# Reading the interface between a minibinder and a YHS domain protein

The target was a YHS domain protein, or possibly a single domain of one. Its binding site combined helices and loops, with aromatic and aliphatic side chains alongside charged groups and the end of the chain.

Target sequence: MNTFKSLLSGVALSVALATSAMAAGVELNASSTGLAMQGYDPVAYFTDGAPAKGSYKITTVFNDATYRFASEEHKAQFEANPEAYLPAYGGYCAFGTAMGFKFDGDPEYWKIVDNKLYLNLSKDIQTRWEGNIPGFVQDANGHWENIADVEPAALQQ

Starting minibinder, 67 residues long: HLSPKEQDEILLSENMATLDKVPPSEKGLEEFKAELKALAEEMPQFRQYIRFVIAIVQHIIRERRAQ

This is the structural model for those sequences.
Amino acid sequence: MNTFKSLLSGVALSVALATSAMAAGVELNASSTGLAMQGYDPVAYFTDGAPAKGSYKITTVFNDATYRFASEEHKAQFEANPEAYLPAYGGYCAFGTAMGFKFDGDPEYWKIVDNKLYLNLSKDIQTRWEGNIPGFVQDANGHWENIADVEPAALQQ
Amino acid sequence: HLSPKEQDEILLSENMATLDKVPPSEKGLEEFKAELKALAEEMPQFRQYIRFVIAIVQHIIRERRAQ
């Protein structure tokens, strides 16, 4: 059943205290070593319209996750305004989030909608997501309120 | 030799392809869902991706009922 109003009053207070401690690997999709987006450059999608692998030599840490960049210029852009370039749902699969799951977003399956980067886990999933972007974004936003600070493995039940 | 992640992605792709072949009736979709639930118990190492496919099937059933 929908717990919308109950969760908003009680959970909003509790979630504010918990979310900052669980960013990398929970709220942000990162590897066991803290690498975000499999080392792809989050800025390149916006500037170049294409995925680009970042250099291990050009990095920054944001919320305990390591981001790589294809250029020093992209690194500087990200550092000036990380929120402009970060993928939705921490870089987890947008369609998966709409279903209430946290799966790795694949940096090669991407789309920018309303100035926000979305990743999906495969071509088949991307195609299904593109069939109703507004609806799946609405569903994912609804789920994200409750799963952002939940371990990915805990959602597999 | 495939990594665990690569194995999961292949399983997901195969289940999505199978879903495209399931009769579009609610009965066909419910039967496929039941098969996936049994598969998840039989192959716990793939449970995450099988349950994801189950959720997609449930979404399709829900969409059809709303029409």

The target's helices supplied Phe95, Gly96, Met99, Ile125, Arg128, Phe136 and Pro152 to Ala154, while its loops supplied Phe101, Phe103, Asp104, Leu121 and Leu155 to Gln157. The binder faced this site with helices 1 and 3, and each design introduced mutations into the best binder design so far. All structures and binding outcomes here are predictions, with no experimental measurements behind them.

## 1. Phenylalanine 52 to valine

Mutating phenylalanine 52 to valine in helix 3 was predicted to be damaging. The ring had rested against the target's Phe95, Gly96, Met99, Phe103, Leu121 and Ile125, and without it the binder could not be placed reliably. Valine was probably too small to cover this broad hydrophobic patch, and Phe52 stayed.

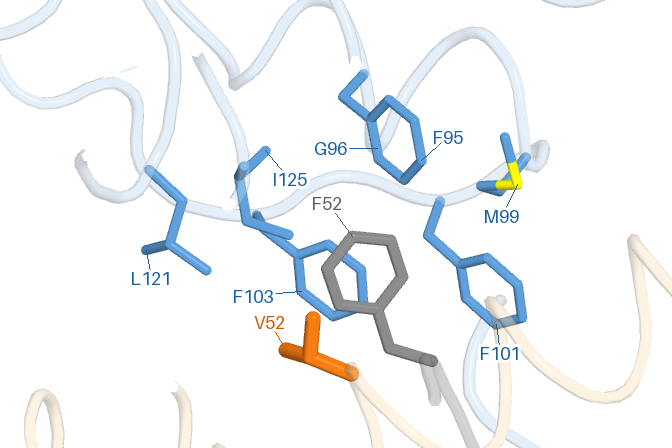
Phenylalanine 52 (gray) to valine (orange), with target residues in blue, including Phe95, Met99 and Phe103. The close-ups each come from a single predicted structure, whose polar contacts are dashed; the discussion ignores those that don't recur across predictions.

## 2. Arginine 51 to asparagine

With arginine 51 in helix 3 changed to asparagine, predicted affinity was much higher. Arginine had contacted the target's Phe101, Gln156 and Gln157, hydrogen bonding to the glutamines' backbone. Asparagine kept the Phe101 contact and the Gln156 bond, while binder Gln48 exchanged its packing against Gln156 for a bond to the backbone of target Leu155. The shorter side chain may have let the helix settle better against the target's tail. This became the best design so far.

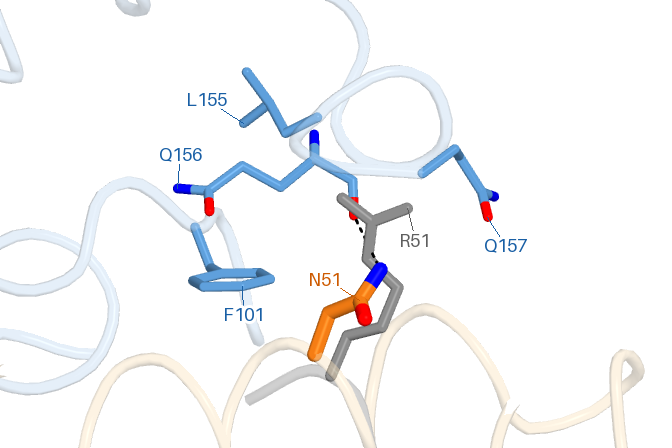
Arginine 51 to asparagine, beside target Phe101, Leu155, Gln156 and Gln157.

## 3. Lysine 5 to arginine, isoleucine 56 to valine

Pairing lysine 5 to arginine in helix 1 with isoleucine 56 to valine in helix 3 gave a much poorer predicted binder. Lys5 had formed a salt bridge with target Asp104, and Ile56 had lain against target Phe95 and Met99. Although both mutations were conservative, no dependable binding arrangement emerged. Altered salt-bridge geometry or lost hydrophobic bulk could have been responsible, and both mutations were dropped.

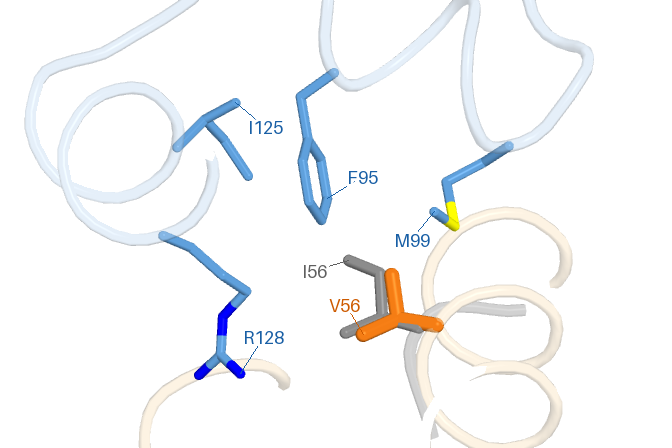
Isoleucine 56 to valine, with target Phe95, Met99, Ile125 and Arg128.

## 4. Aspartate 20 to asparagine

The design carrying aspartate 20 to asparagine, in helix 1, ranked worse. Aspartate had made a salt bridge with target Arg128 while sitting near the like-charged target Asp124. The neutral amide removed that repulsion but offered Arg128 only a hydrogen bond, apparently a poor trade. New contacts also appeared with the target's N-terminal segment. Asp20 was retained.

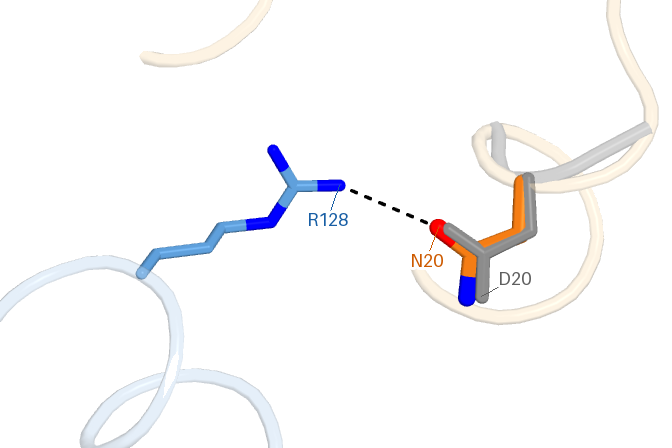
Aspartate 20 to asparagine near target Arg128, with the old binder laid onto the new pose.

## 5. Leucine 19 to valine, glutamate 63 to aspartate

Together, leucine 19 to valine in helix 1 and glutamate 63 to aspartate in helix 3 were expected to reduce affinity sharply. The original residues had only grazed target Arg128 and Asn132, respectively, yet the modelled complex became uncertain. Such slight contacts did not explain the result, although both replacements generally favor helices less. Neither was kept.

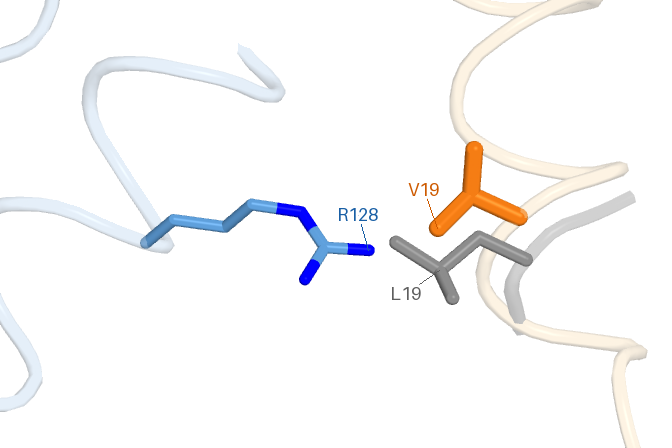
Leucine 19 to valine near target Arg128, with the variant superimposed on the earlier pose.

## 6. Tyrosine 49 to valine

Changing tyrosine 49 to valine in helix 3 was predicted to be advantageous. Tyrosine had packed against target Phe103, whereas valine scarcely reached it, and binder Gln48 also lost contact with that ring. The contacts offered no clear reason for the gain, though a smaller side chain may have eased crowding. Val49 joined Asn51 in the best design so far.

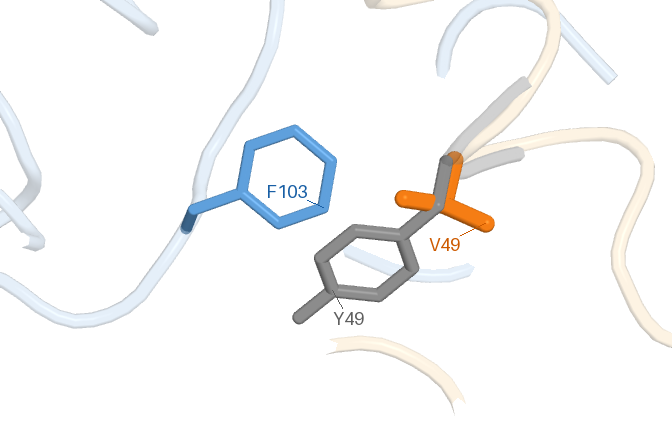
Tyrosine 49 to valine, next to target Phe103.

## 7. Lysine 21 to glutamate, glutamine 48 to arginine

Predicted affinity was lower after lysine 21 to glutamate in helix 1 and glutamine 48 to arginine in helix 3. Neither residue at position 21 consistently met the target. Gln48 had touched target Phe101 and hydrogen bonded to the backbone of Pro152 and Leu155. Arginine spread across the target's Phe101, Phe103, Ala153 and Gln156 and bonded to the Lys102 backbone instead. Losing the original bonds may have outweighed the wider packing, but the charge reversal could also have mattered. Both mutations were discarded.

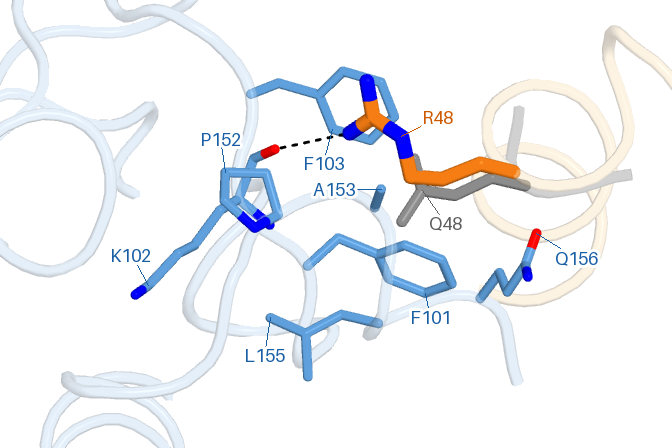
Glutamine 48 to arginine, with target residues including Phe101, Lys102, Pro152 and Leu155.

## 8. Asparagine 51 to histidine, alanine 55 to isoleucine

A design combining asparagine 51 to histidine and alanine 55 to isoleucine, both in helix 3, ranked far worse. Histidine touched target Gln156 but lost asparagine's backbone bond and Phe101 contact. Isoleucine reached beyond alanine's partner, target Met99, to Phe101 and Phe103, while binder Gln48 lost its hold on Phe101 and Pro152. The combined bulk plausibly disturbed a close fit, and the design was set aside.

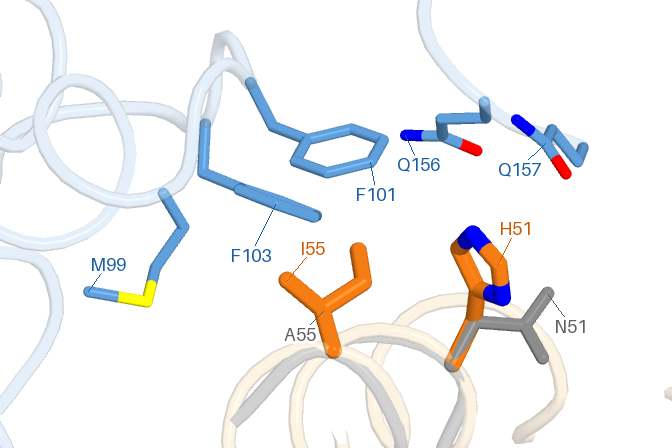
Asparagine 51 to histidine and alanine 55 to isoleucine near target Met99, Phe101 and Gln156, with the old binder overlaid on the new pose.

## 9. Glutamate 9 to methionine, arginine 64 to leucine

Glutamate 9 to methionine in helix 1, with arginine 64 to leucine in helix 3, was expected to enhance affinity. Glutamate had lacked a steady partner, whereas methionine reached target Phe103, an aromatic surface suited to its flexible, nonpolar chain. Position 64 made no lasting target contact before or after. Met9 was therefore the likelier contributor, though it was never tested alone. Both were carried forward.

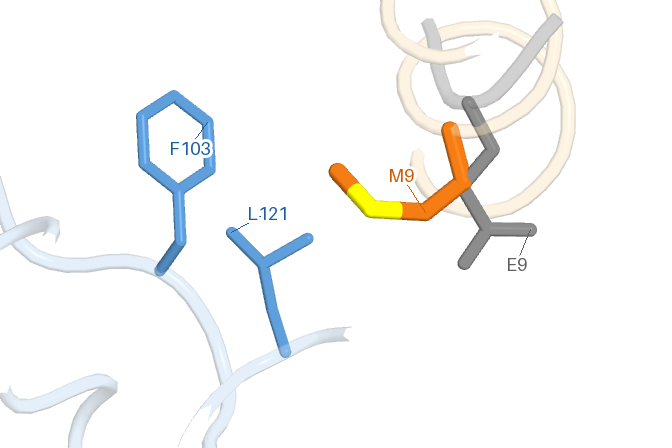
Glutamate 9 to methionine, beside target Phe103 and Leu121.

## 10. Lysine 21 to glutamate, valine 49 to tyrosine

Lysine 21 to glutamate in helix 1 and valine 49 to tyrosine in helix 3 were jointly predicted to be highly damaging. Position 21 again had no steady partner. Valine by now packed against target Phe103, as did tyrosine, and binder Met9 gained contacts with target Leu121 and Ser122, so the contacts left the decline unexplained. The result agreed with design 6 in favoring valine, but Glu21 may have contributed. Neither mutation stayed.

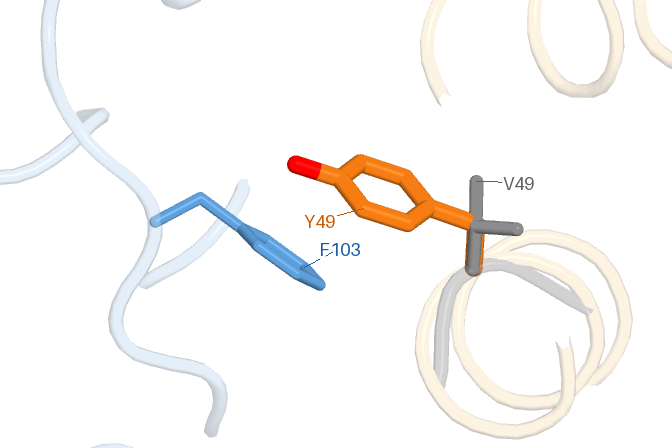
Valine 49 to tyrosine at target Phe103, with the old binder placed on the new pose.

## 11. Leucine 19 to alanine, histidine 59 to aspartate

Leucine 19 to alanine in helix 1 plus histidine 59 to aspartate in helix 3 produced a poorer predicted binder. Alanine lost leucine's faint contact with target Arg128. Aspartate kept histidine's contacts with target Met99 and Phe136 and added a salt bridge to Arg128. However, the binder shifted, separating its Lys5, Leu12 and Ile56 from target Asp104, Leu121 and Met99, respectively. The new bridge apparently could not compensate, and the pair was dropped.

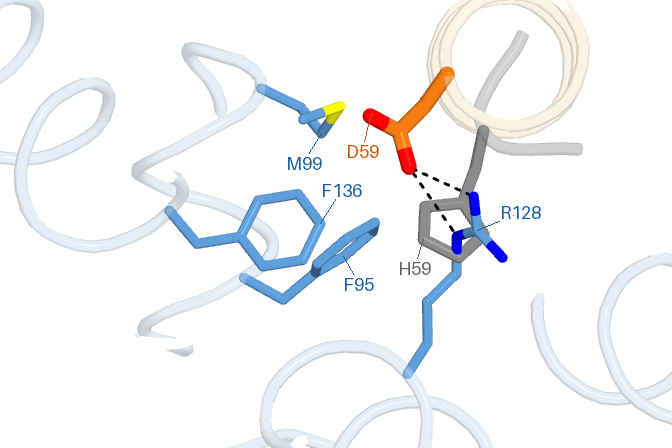
Histidine 59 to aspartate among target Phe95, Met99, Arg128 and Phe136, with the old binder overlaid on the new pose.

## 12. Lysine 5 to isoleucine

Predicted affinity was far lower with lysine 5 changed to isoleucine in helix 1. Lysine had lain against target Asp104 and formed a salt bridge with it, whereas the mutant had no convincing bound position. A short, branched hydrocarbon cannot pair with a carboxylate, which suggested that the bridge helped locate helix 1. Lys5 remained.

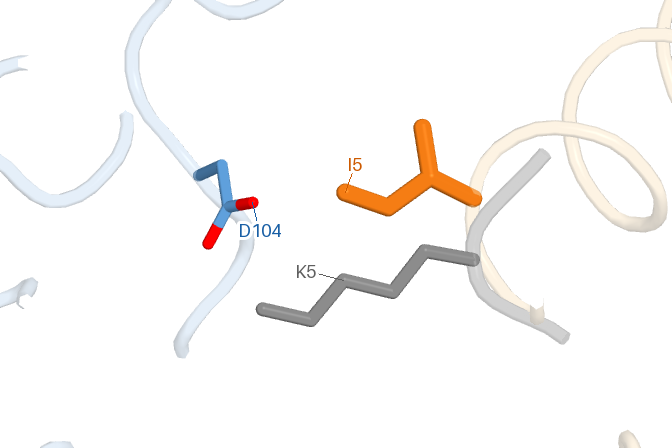
Lysine 5 to isoleucine near target Asp104, with the variant superimposed on the earlier pose.

## 13. Arginine 47 to alanine, phenylalanine 52 to leucine

The helix 3 mutations arginine 47 to alanine and phenylalanine 52 to leucine were expected to reduce affinity greatly. Position 47 only brushed target Gln156 in either form. Leucine retained target Met99 and Phe103 but lost the ring's contacts with Phe95, Gly96, Phe101 and Leu121, and binder Gln48 parted from Phe101 and Pro152. Given design 1, the missing ring was the likelier cause. Neither mutation was adopted.

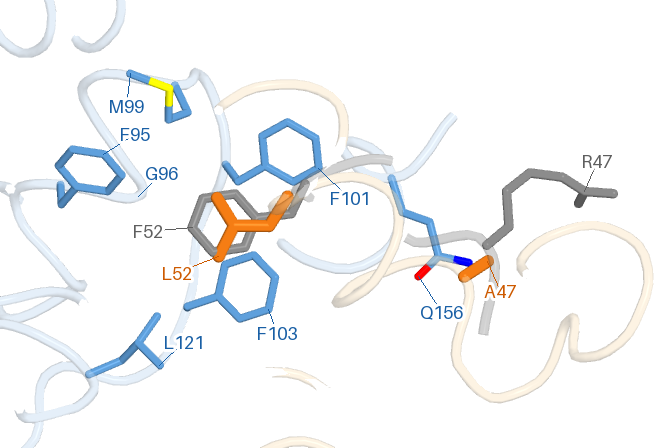
Phenylalanine 52 to leucine and arginine 47 to alanine, with target residues including Phe95, Met99, Phe103 and Gln156.

## 14. Serine 13 to alanine, isoleucine 60 to aspartate

Serine 13 to alanine in helix 1 and isoleucine 60 to aspartate in helix 3 yielded a better predicted binder. Isoleucine had hardly touched target Arg128, but aspartate formed a salt bridge with it. Position 13 had no consistent target contact either way, although alanine may have steadied its helix. The two effects could not be separated, and both mutations entered the best design so far.

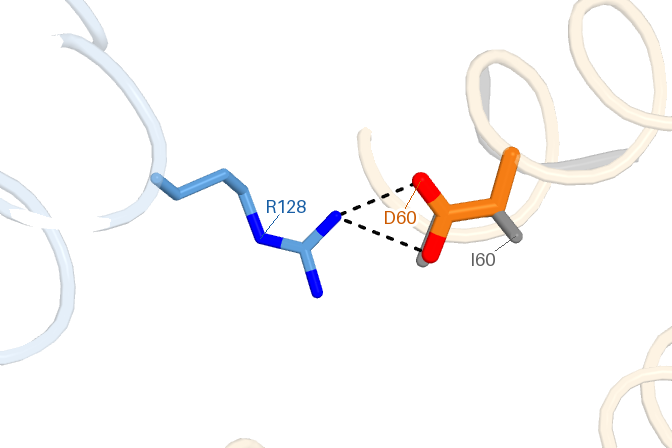
Isoleucine 60 to aspartate, beside target Arg128.

## 15. Glutamine 48 to lysine, alanine 55 to serine

With glutamine 48 changed to lysine and alanine 55 to serine, both in helix 3, the design ranked worse. Lysine kept the contact with target Phe101 and the Pro152 bond and added Phe103, but it swapped the Leu155 backbone bond for one to Lys102. Serine, like alanine, sat against target Met99. Either the rearranged bonding or a hydroxyl beside that nonpolar side chain might have been unfavorable. Gln48 and Ala55 stayed.

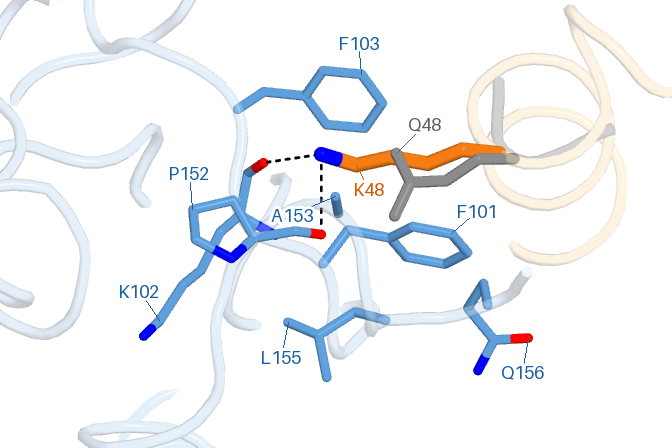
Glutamine 48 to lysine, with target residues including Lys102, Phe103, Pro152 and Leu155.

## 16. Leucine 12 to lysine

Mutating leucine 12 to lysine in helix 1 was predicted to be severely damaging. Leucine had nestled against target Leu121, while lysine found no steady partner. The binder moved, and its Lys5 and Met9 lost target Asp104 and Phe103. The cost of burying a charge on a hydrophobic surface probably displaced the helix, and Leu12 was retained.

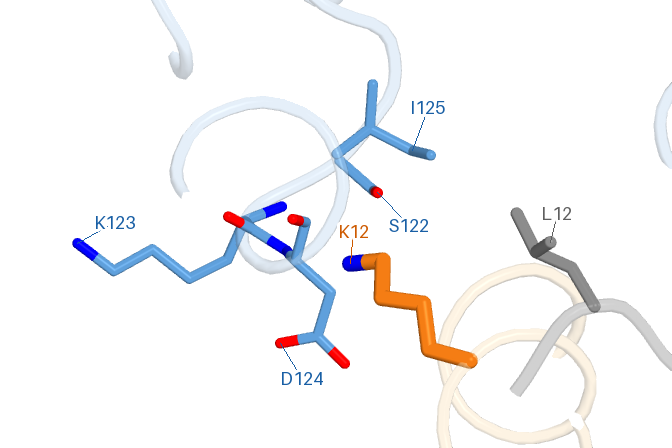
Leucine 12 to lysine near target Ser122, Lys123, Asp124 and Ile125, with the old binder laid onto the new pose.

## 17. Lysine 5 to methionine, leucine 12 to isoleucine

The helix 1 pair of lysine 5 to methionine and leucine 12 to isoleucine ranked much worse. Methionine touched target Asp104 but could not reproduce the salt bridge, while isoleucine preserved contact with target Leu121. The binder shifted, and its Met9 and Arg47 lost target Phe103 and Gln157. The missing charge was a plausible cause, as in design 12, though isoleucine's different shape could also have mattered. Neither was kept.

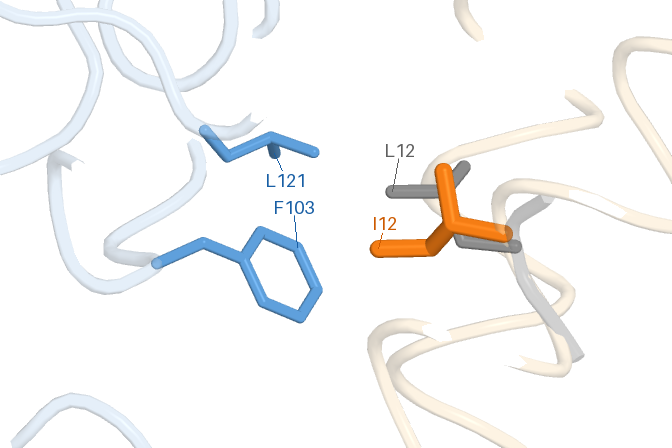
Leucine 12 to isoleucine near target Phe103 and Leu121, with the old binder placed on the new pose.

## The best design overall

Design 14 finished on top and ranked far better than the start. It carried glutamate 9 to methionine, serine 13 to alanine, tyrosine 49 to valine, arginine 51 to asparagine, isoleucine 60 to aspartate and arginine 64 to leucine.

Final sequence: HLSPKEQDMILLAENMATLDKVPPSEKGLEEFKAELKALAEEMPQFRQVINFVIAIVQHDIRELRAQ

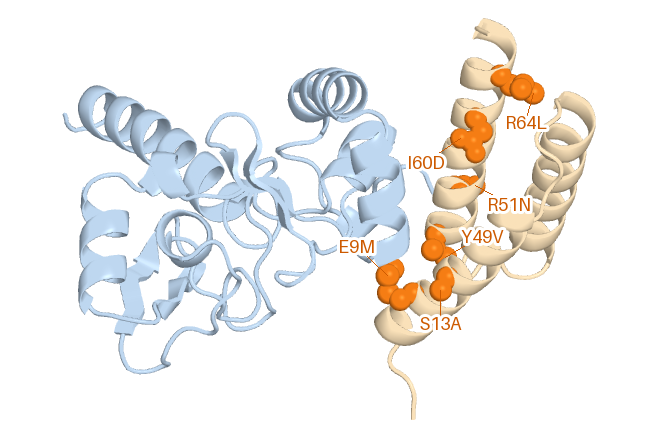
The final complex, with the target pale blue, the binder pale orange and side chains that differ from the start as orange spheres.

## What this target wants from a binder

The predictions favored a hydrophobic center built on binder Phe52, whose ring spanned the target patch around Phe95, Met99, Phe103 and Leu121. Around it, the binder's Met9, Leu12, Ala55, Ile56 and His59 covered neighboring nonpolar surface.

At the edges, the predictions favored matched polar groups. Binder Lys5 paired with target Asp104, and aspartates at binder positions 20 and 60 appeared to suit target Arg128. Neutral amides at binder positions 48 and 51 bonded to the backbone of the target's tail, and valine was preferred to tyrosine at position 49.

The predictions argued against shrinking Phe52, placing lysine at position 12, or removing the charge at position 5 or 20. Less certainly, because the mutations came in pairs, they disfavored long basic residues at 48, bulkier or polar ones at 55, shorter ones at 19 and glutamate at 21. Added contacts were no guarantee of higher predicted affinity, especially when they came at the expense of existing ones.